Side-chain substitutions in a minibinder against a MarR-type helix-turn-helix protein

The target, an HTH marR-type domain-containing protein from Actinomycetes, presents a mostly helical site in which leucine, methionine and phenylalanine side chains lie among arginines and acidic residues. A binder has to cover these nonpolar patches while accommodating the charges beside them. The starting design is a 73-residue minibinder that meets the site with two helices and a connecting loop. All structures and effects on binding here are computed from predicted interfaces, and none is measured.

Target sequence: MGERNKHEAGDHQDPTGDEAGVRELAQAADRLFYAMRRSRAATVGRSGAGLSMAQLTLLEPLSEDAGGDGLPVGKLAAVAEVSVPTATRMLKQLEAAGMVTRQRSPHDDRQVLVRLTADGADRLAAMRTELRARQSEALAHFTPLERRELAAQLQRLAGVIGDTVPRPGGRQTGQR

Starting binder sequence: SSGLSKKEKKTIRYEREMATLKSIIKQALDMAEEGANDPNLPYTEFWLMMLGIAIVIIAALKLIEKVKKKYNQ

Folding the sequences together gives this model.
């Protein structure tokens, strides 16, 4: 099949097809997804090694309320975007681990107030330090220029997401 | 594939590349949702997953724009 076929039958020889670039990303993404699933299975499927993202999201407002009167379970559930029964189950586990205390409010005995213990605050600080160390180790594989470029791309993505999501209080704004 | 016009083959390649990139993004988003909803996933693992997911999504979005320009879409 002569010279014409070589030039025109370029589906497999078309250098401008850029299918190799898409194929390379797909293969790299597959490897990354498999690595993440394997790492997750190794950490979740064994022992409860650390606090989950849901547990930490639940506790985060308490670290900002340190020394305060405590926060109601319903507020913690709302911030963490979980049901009140789910938050209660998780807070019981955290109380048993010594990270929080739970007590009925003296002003409303249907309301349970949650406070972070001193040991809980120390454990959260230690976990945040571990997270920063692991992030630094992972990012050490990138040059400073690559990190700045990645940060810029993440900021652009966050802006795009923010532009397409209703703002908090996005009801008809009847207060105005 | 034989019997298709050159234009039809080009359209098929465009659609295949776009479908692949959109599938990568959907898989990344599914993993993010699975991680966010997993009460047993440690926080440090979740943040590392989200970094990788964001990198994949950014790369896929850049390639989507490149593919659109290549095929004049």
């Amino acid at each position: 099949m002569g010279e014409r076929n070589k030039h025109e039958a370029g589906d497999h020889q078309d250098p401008t097809g850029d299918e190799a670039g898409v194929r390379e990303l797909a293969q790299a993404a597959d490897r990354l997804f498999y690595a993440m699933r394997r790492s997750r299975a190794a950490t979740v499927g064994r022992s409860g090694a650390g606090l989950s993202m849901a547990q930490l999201t639940l506790l985060e407002p308490l670290s900002e309320d340190a020394g305060g009167d405590g926060l109601p379970v319903g507020k913690l559930a709302a911030v963490a975007e979980v049901s009140v029964p789910t938050a209660t189950r998780m807070l019981k586990q955290l109380e048993a681990a010594g990270m929080v205390t739970r007590q009925r409010s003296p002003h409303d005995d249907r309301q349970v107030l949650v406070r972070l213990t001193a040991d809980g605050a120390d454990r959260l600080a230690a976990m945040r330090t571990e997270l920063r160390a692991r992030q630094s180790e992972a990012l050490a594989h990138f040059t400073p220029l690559e990190r700045r470029e990645l940060a810029a791309q993440l900021q652009r993505l966050a802006g795009v997401i923010g532009d397409t999501v209703p703002r908090p209080g996005g009801r008809q704004t009847g207060q105005r | 594939s034989s019997g298709l016009s050159k234009k039809e083959k080009k359209t098929i390649r465009y659609e295949r590349e776009m479908a692949t990139l959109k599938s990568i993004i959907k898989q990344a988003l599914d993993m993010a949702e699975e991680g966010a909803n997993d009460p047993n996933l440690p926080y440090t693992e979740f943040w590392l997953m989200m970094l990788g997911i964001a990198i994949v999504i950014i790369a896929a979005l850049k390639l989507i724009e490149k593919v659109k320009k290549k095929y004049n879409q």

Substitutions are always in the binder. Each variant is compared with the baseline, the highest-ranking design up to that point.

1. The variant combines Met31 to Phe, Thr44 to Tyr and Met49 to Tyr. Met31, in the first helix, rests on target Phe33, Met36 and Arg37. In the second helix, Thr44 touches target Leu131 and hydrogen-bonds to Arg134, while Met49 meets target Met36. Predicted binding is weaker, and the starting design remains the baseline. Phe31 no longer reaches target Met36, although Tyr49 does, and Tyr44 lies against target Glu130, Leu131 and Arg134 without the hydrogen bond. Rigid rings may fit less well around target Met36 than flexible methionines, but the substitutions cannot be judged separately.

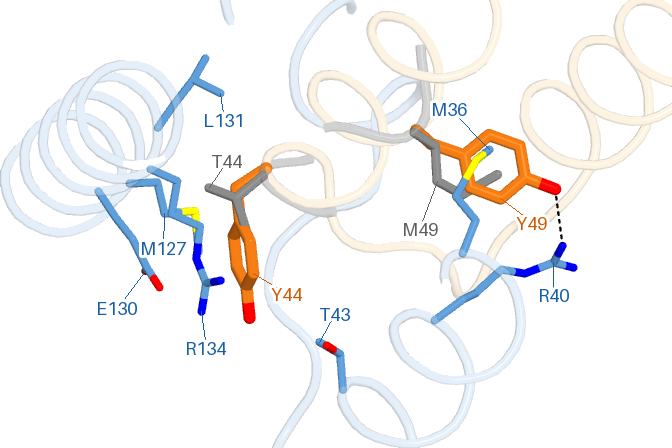
Thr44 to Tyr and Met49 to Tyr near target Met36, Leu131 and Arg134, with old side chains gray, new ones orange and target residues blue. Here and below, any dashes link polar atoms that lie close in one sampled model; a bond that most other predictions lack is treated as absent in the text.

2. The substitutions are Glu17 to Tyr, Pro42 to Tyr and Gly52 to Phe. Glu17, in the first helix, sits against the like charge of target Glu19. Pro42 in the loop touches target Thr43, and Gly52 in the second helix grazes target Leu32. The variant ranks lower and is dropped. Tyr17 covers target Asp18, Glu19 and Val22 and hydrogen-bonds to the Glu19 backbone, Phe52 reaches target Leu32, Met36 and Ala138, and Tyr42 only brushes the target. Losing proline's constraint on the loop, or inserting a ring where glycine leaves little room, may outweigh the added packing.

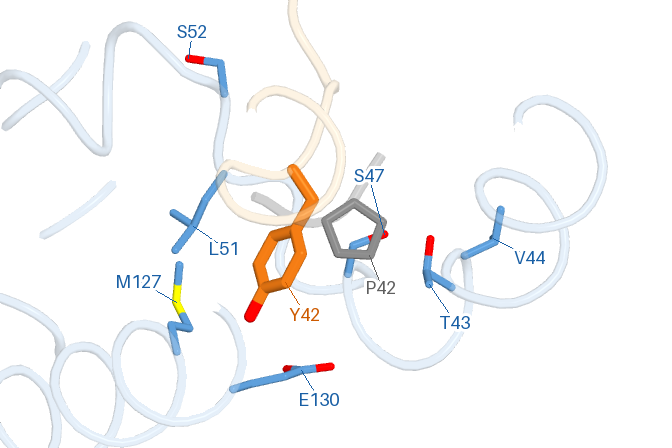
Pro42 to Tyr, with target Thr43, Val44, Leu51 and Ser52.

3. Asn40 to Asp places a negative charge on a loop residue that touches target Val44. The ranking is essentially unchanged, and Asn40 stays. Asp40 finds no lasting partner, while binder Pro42 gains contact with target Ala49. The original contact with Val44 probably contributes little.

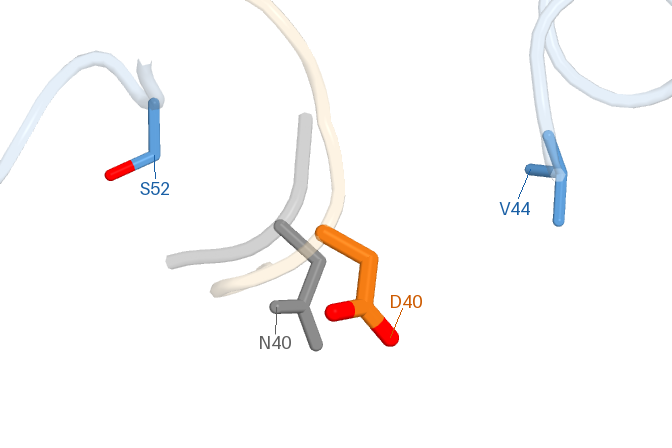
Asn40 to Asp, with target Val44 and Ser52.

4. Met31 to Gln puts a polar side chain of similar length where methionine meets target Phe33, Met36 and Arg37. The substitution is predicted to be harmless, but offers no gain and is not kept. Gln31 still lies on target Phe33 and Met36 and adds a hydrogen bond to Arg40. A nonpolar patch bordered by arginines seems able to accept either kind of side chain.

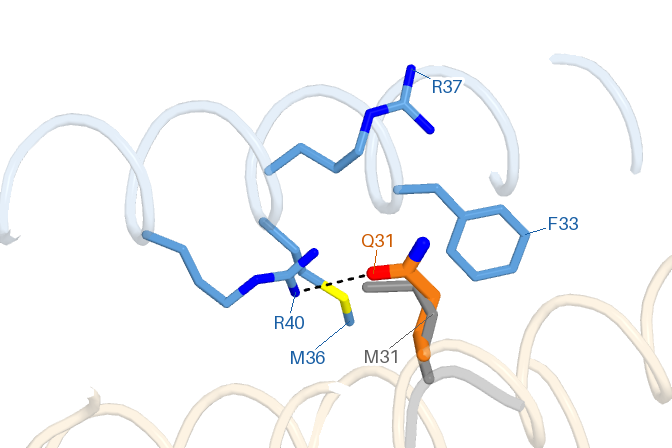
Met31 to Gln, with target Phe33, Met36, Arg37 and Arg40.

5. Thr44 to Pro, Met49 to Leu and Ile58 to Lys all alter the second helix. Thr44 contacts target Leu131 and Arg134, Met49 target Met36, and Ile58 target Gln153 and Leu154. Together they are predicted to be harmful, so the baseline stands. Pro44 touches target Met127, Glu130 and Leu131 but cannot hydrogen-bond to Arg134. Leu49 retains its partner, whereas Lys58 keeps only target Gln153, which binder Lys62 now leaves. Replacing nonpolar packing on target Leu154 with a charged residue is one plausible cost.

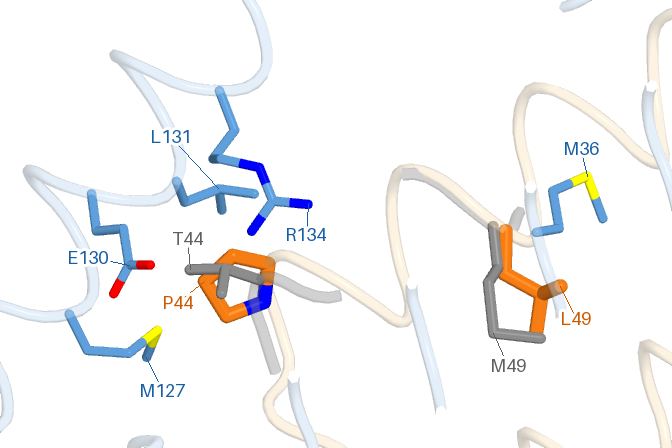
Thr44 to Pro and Met49 to Leu, with target Met36, Met127, Glu130, Leu131 and Arg134.

6. This variant carries Glu17 to Met, Met31 to Phe and Thr44 to Tyr. Glu17 faces acidic target Glu19, Met31 lies on target Phe33, Met36 and Arg37, and Thr44 meets target Leu131 and Arg134. Predicted binding is stronger, and all three substitutions enter the baseline. Met17 spreads over target Asp18, Glu19 and Val22, Phe31 keeps the methionine's partners, and Tyr44 lies along target Leu131, Arg134 and Gln135. Nearby, binder Arg13 gains target Pro15 and Glu19. Relief of charge repulsion at position 17 may help, although it is not enough in variant 2. Variant 1 shares Phe31 and Tyr44, so the difference between the two lies in having Met17, retaining Met49, or both.

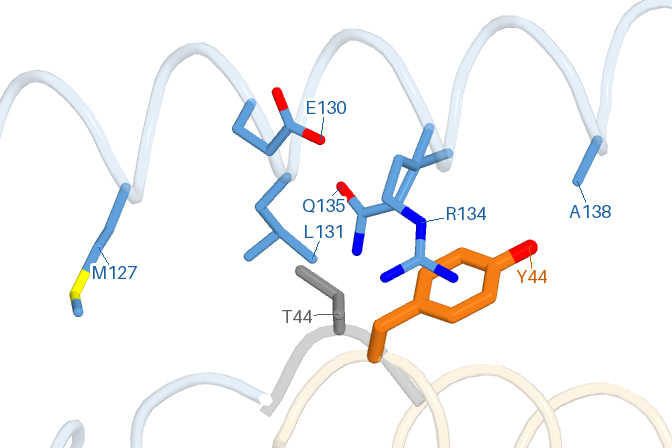
Thr44 to Tyr, with target Leu131, Arg134 and Gln135.

7. Phe31 to Glu accompanies Leu51 to Phe and Ala54 to Met. Phe31 covers target Phe33, Met36 and Arg37. In the second helix, binder Leu51 lightly touches target Leu139 and Leu150, and Ala54 grazes target Leu154 and Leu157. The variant ranks much lower and is discarded. Glu31 forms salt bridges with target Arg37 and Arg40 but leaves Met36. Phe51 and Met54 settle on target Leu139 and Leu154, respectively, while binder Trp47 shifts from target Ala138 and Leu139 to Leu131. The larger side chains may disturb the helix's fit, and the new salt bridges evidently do not rescue the combination.

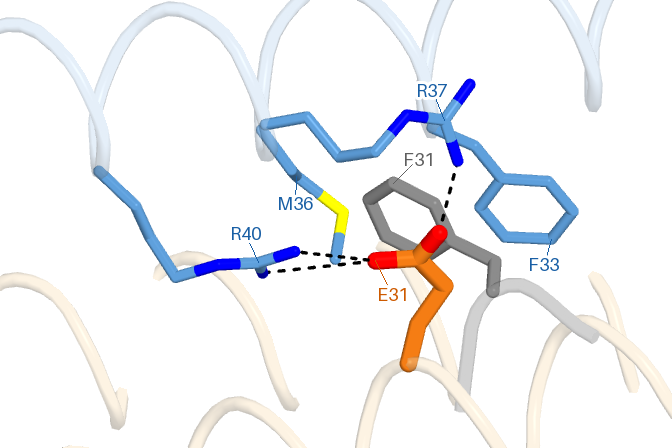
Phe31 to Glu, with target Phe33, Met36, Arg37 and Arg40.

8. Gln27 to Asn shortens a side chain of the first helix that rests on target Phe33. Predicted binding is about the same, and Gln27 is retained. Asn27 hardly reaches the ring, which suggests that this contact is dispensable while binder Phe31 also covers it.

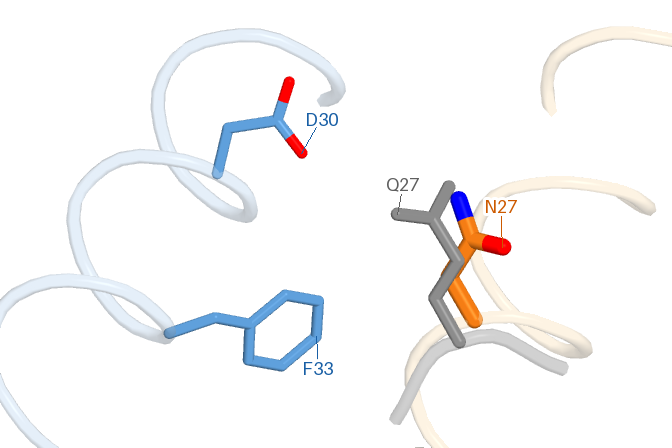
Gln27 to Asn, with target Asp30 and Phe33.

9. Arg13 to Ala, Arg16 to Phe and Phe31 to His all lie in the first helix. Arg13 touches target Pro15 and Glu19, Arg16 forms a salt bridge with that glutamate, and Phe31 meets target Phe33, Met36 and Arg37. The variant ranks level with the baseline and is not adopted. Ala13 keeps the arginine's partners, Phe16 only skims target Glu19, and His31 holds target Phe33 and Arg37. The lost salt bridge may be worth little, as is common for exposed ion pairs, though offsetting effects are possible.

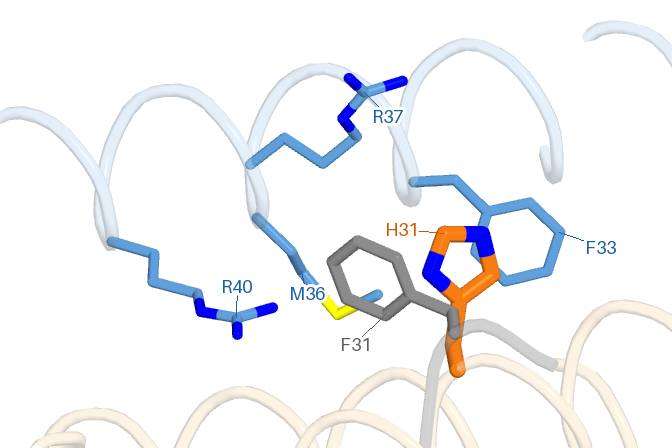
Phe31 to His, with target Phe33, Met36, Arg37 and Arg40.

10. The substitutions are Tyr43 to Phe, Leu51 to Ala and Leu61 to Glu, all in the second helix. Tyr43 lies on target Met53, Leu56 and Leu131 and shares a backbone hydrogen bond with target Leu51. Binder Leu51 brushes target Leu139 and Leu150, and Leu61 brushes target Val160. Predicted binding is far weaker, and none is kept. Phe43 preserves the tyrosine's contacts, but Ala51 and Glu61 have no steady partner, and binder Trp47 again leaves target Leu139. The leucines may support the helix more than their light contacts imply, although a role for the tyrosine hydroxyl cannot be excluded.

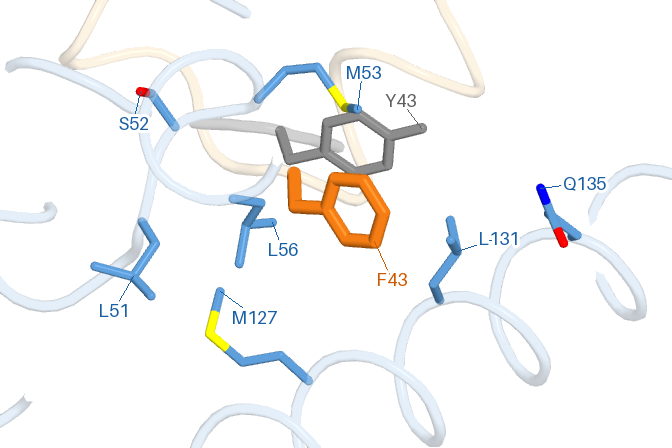
Tyr43 to Phe, with target Leu51, Met53, Leu56 and Leu131.

11. Leu41 to Phe, Glu45 to Ile and Phe46 to Trp cluster where the loop enters the second helix. Leu41 touches target Arg40, Glu45 hydrogen-bonds to target Ser39 and Thr43, and Phe46 rests on target Met53. The set is predicted to be very harmful, leaving the baseline unchanged. Phe41 and Trp46 keep the same partners, but Ile45 barely reaches target Ser39. Isoleucine cannot accept hydrogen bonds from the target's hydroxyl groups, a likely cost, although the larger rings may also strain the fit.

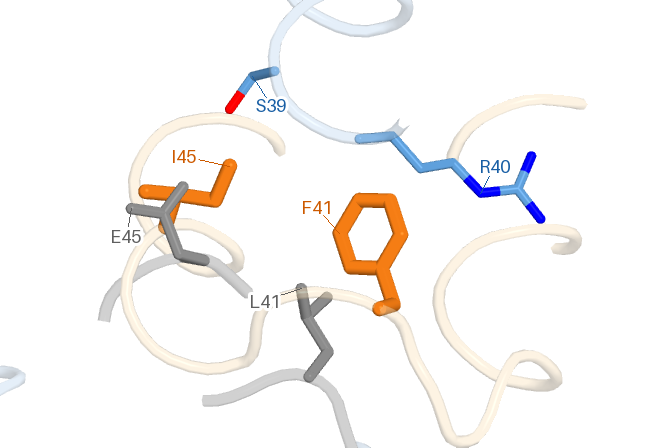
Glu45 to Ile and Leu41 to Phe, with target Ser39 and Arg40 and the old binder superposed on the new pose.

12. Lys62 to Met removes a charge from the second helix, where the lysine makes only glancing contact with target Gln153 and Arg156. The variant ranks far lower, so Lys62 stays. Met62 makes the same marginal contacts, and the distant binder Tyr44 loses target Leu131. These changes do not explain so large an effect.

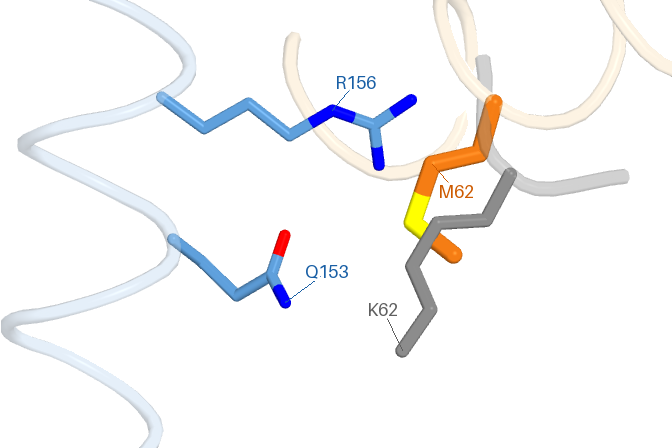
Lys62 to Met, with target Gln153 and Arg156.

13. The variant combines Ile24 to Asp, Gln27 to Tyr and Ile58 to Trp. Ile24, in the first helix, lies on target Leu25 and Ala26, Gln27 on target Phe33, and Ile58 on target Gln153. Predicted binding is much weaker, and the set is dropped. Asp24 keeps only target Ala26, Tyr27 adds a hydrogen bond to target Arg37, and Trp58 spans target Glu149, Leu150 and Gln153. Placing a carboxylate against a nonpolar surface is a probable penalty, though the bulk of either ring could contribute.

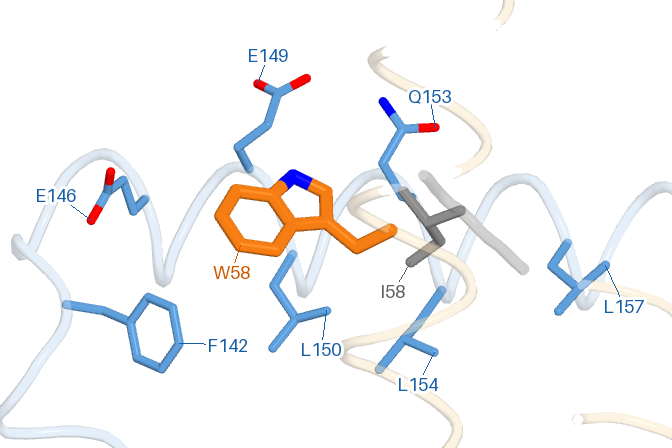
Ile58 to Trp, with target Glu149, Leu150, Gln153 and Leu154.

14. Ile53 to Thr introduces a smaller, more polar residue in the second helix, where isoleucine only grazes target Met36. The substitution is predicted to be helpful and joins the baseline. Thr53 has no persistent target contact, but binder Leu48 now rests on target Met36, while Gln27 leaves target Phe33. The benefit appears indirect, perhaps because the smaller side chain lets its neighbors settle differently.

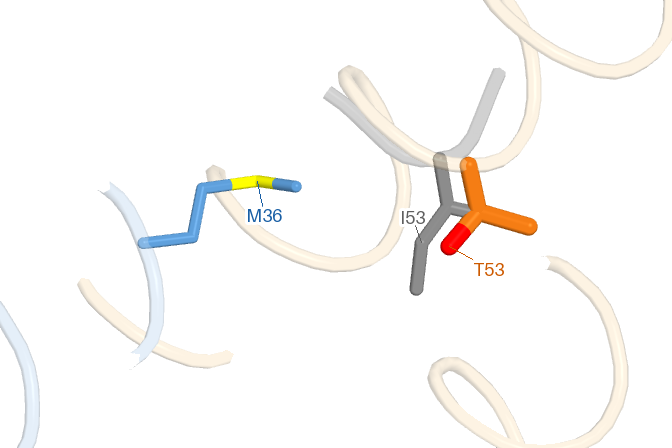
Ile53 to Thr, with target Met36.

15. Ile24 to Phe enlarges the nonpolar residue lying on target Leu25 and Ala26. The ranking holds steady, and Ile24 is retained. Phe24 touches only target Ala26. Asp24 also loses Leu25 in variant 13, so the contrast suggests that this loss alone is tolerable and that charge, or the other substitutions, account for that decline.

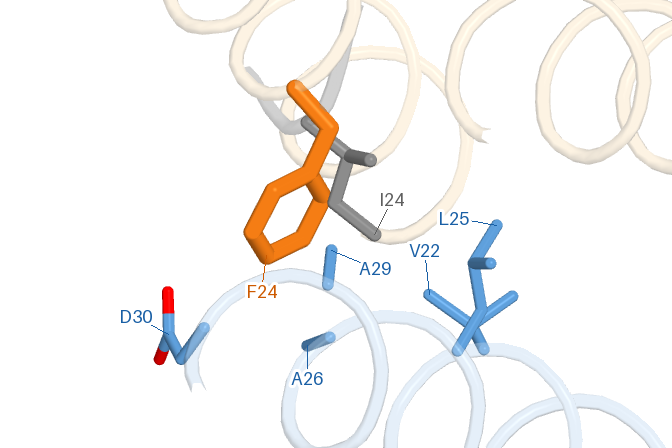
Ile24 to Phe, with target Val22, Leu25, Ala26 and Ala29.

16. Arg16 to Lys conserves the positive charge of the residue paired with target Glu19. The change is predicted to be harmless, with no advantage, and Arg16 stays. Lys16 has no stable partner, and binder Tyr71 loses a hydrogen bond to target Asp18. As in variant 9, the salt bridge appears expendable.

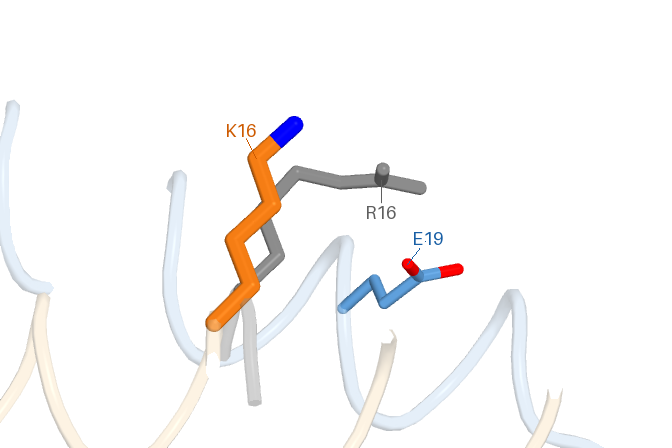
Arg16 to Lys, with target Glu19.

The best design overall is variant 14, which carries Glu17 to Met, Met31 to Phe, Thr44 to Tyr and Ile53 to Thr. It ranks higher than the start, and its interface is predicted with confidence.

Final binder sequence: SSGLSKKEKKTIRYERMMATLKSIIKQALDFAEEGANDPNLPYYEFWLMMLGTAIVIIAALKLIEKVKKKYNQ

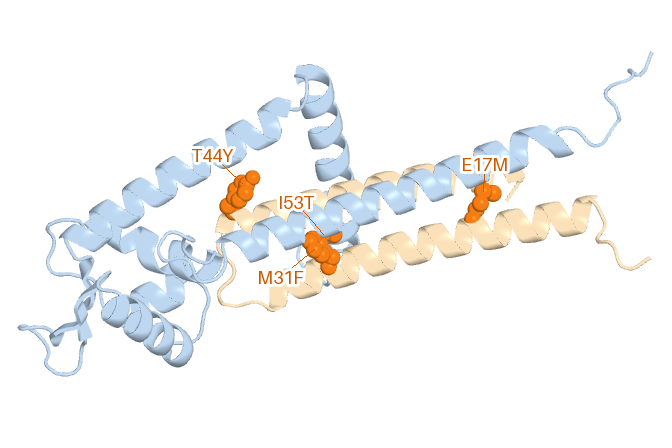
The final complex, with the target pale blue, the binder pale orange and side chains that differ from the start as orange spheres.

The predictions favor continuous nonpolar coverage by both helices. In the first, binder Met17, Leu21 and Ile24 cover the stretch around target Val22 and Leu25, with an uncharged residue at 17 beside the target's acids. Position 31 covers target Phe33 and accepts Met, Phe, Gln or His in the backgrounds tested. In the second helix, aromatic Tyr43, Tyr44, Phe46 and Trp47 cover target Met53, Leu131 and Leu139, while Leu48, Val56 and Leu63 meet target Met36, Phe33 and Leu25. At position 53, Thr is preferred to Ile.

The favored designs also keep polar partners for polar groups: binder Glu34 and Asp38 for target Arg37 and Arg40, and Glu45 for target Ser39. Binder positions 16, 27 and 40 appear more permissive. The clearest change to avoid is Lys62 to Met, which is predicted to be very harmful on its own. Evidence from combined substitutions also cautions against charge at nonpolar positions 24, 58 and 61, a nonpolar residue at 45, and added bulk at 49, 51, 52 and 54. Extra contacts alone do not reliably strengthen predicted binding to this target.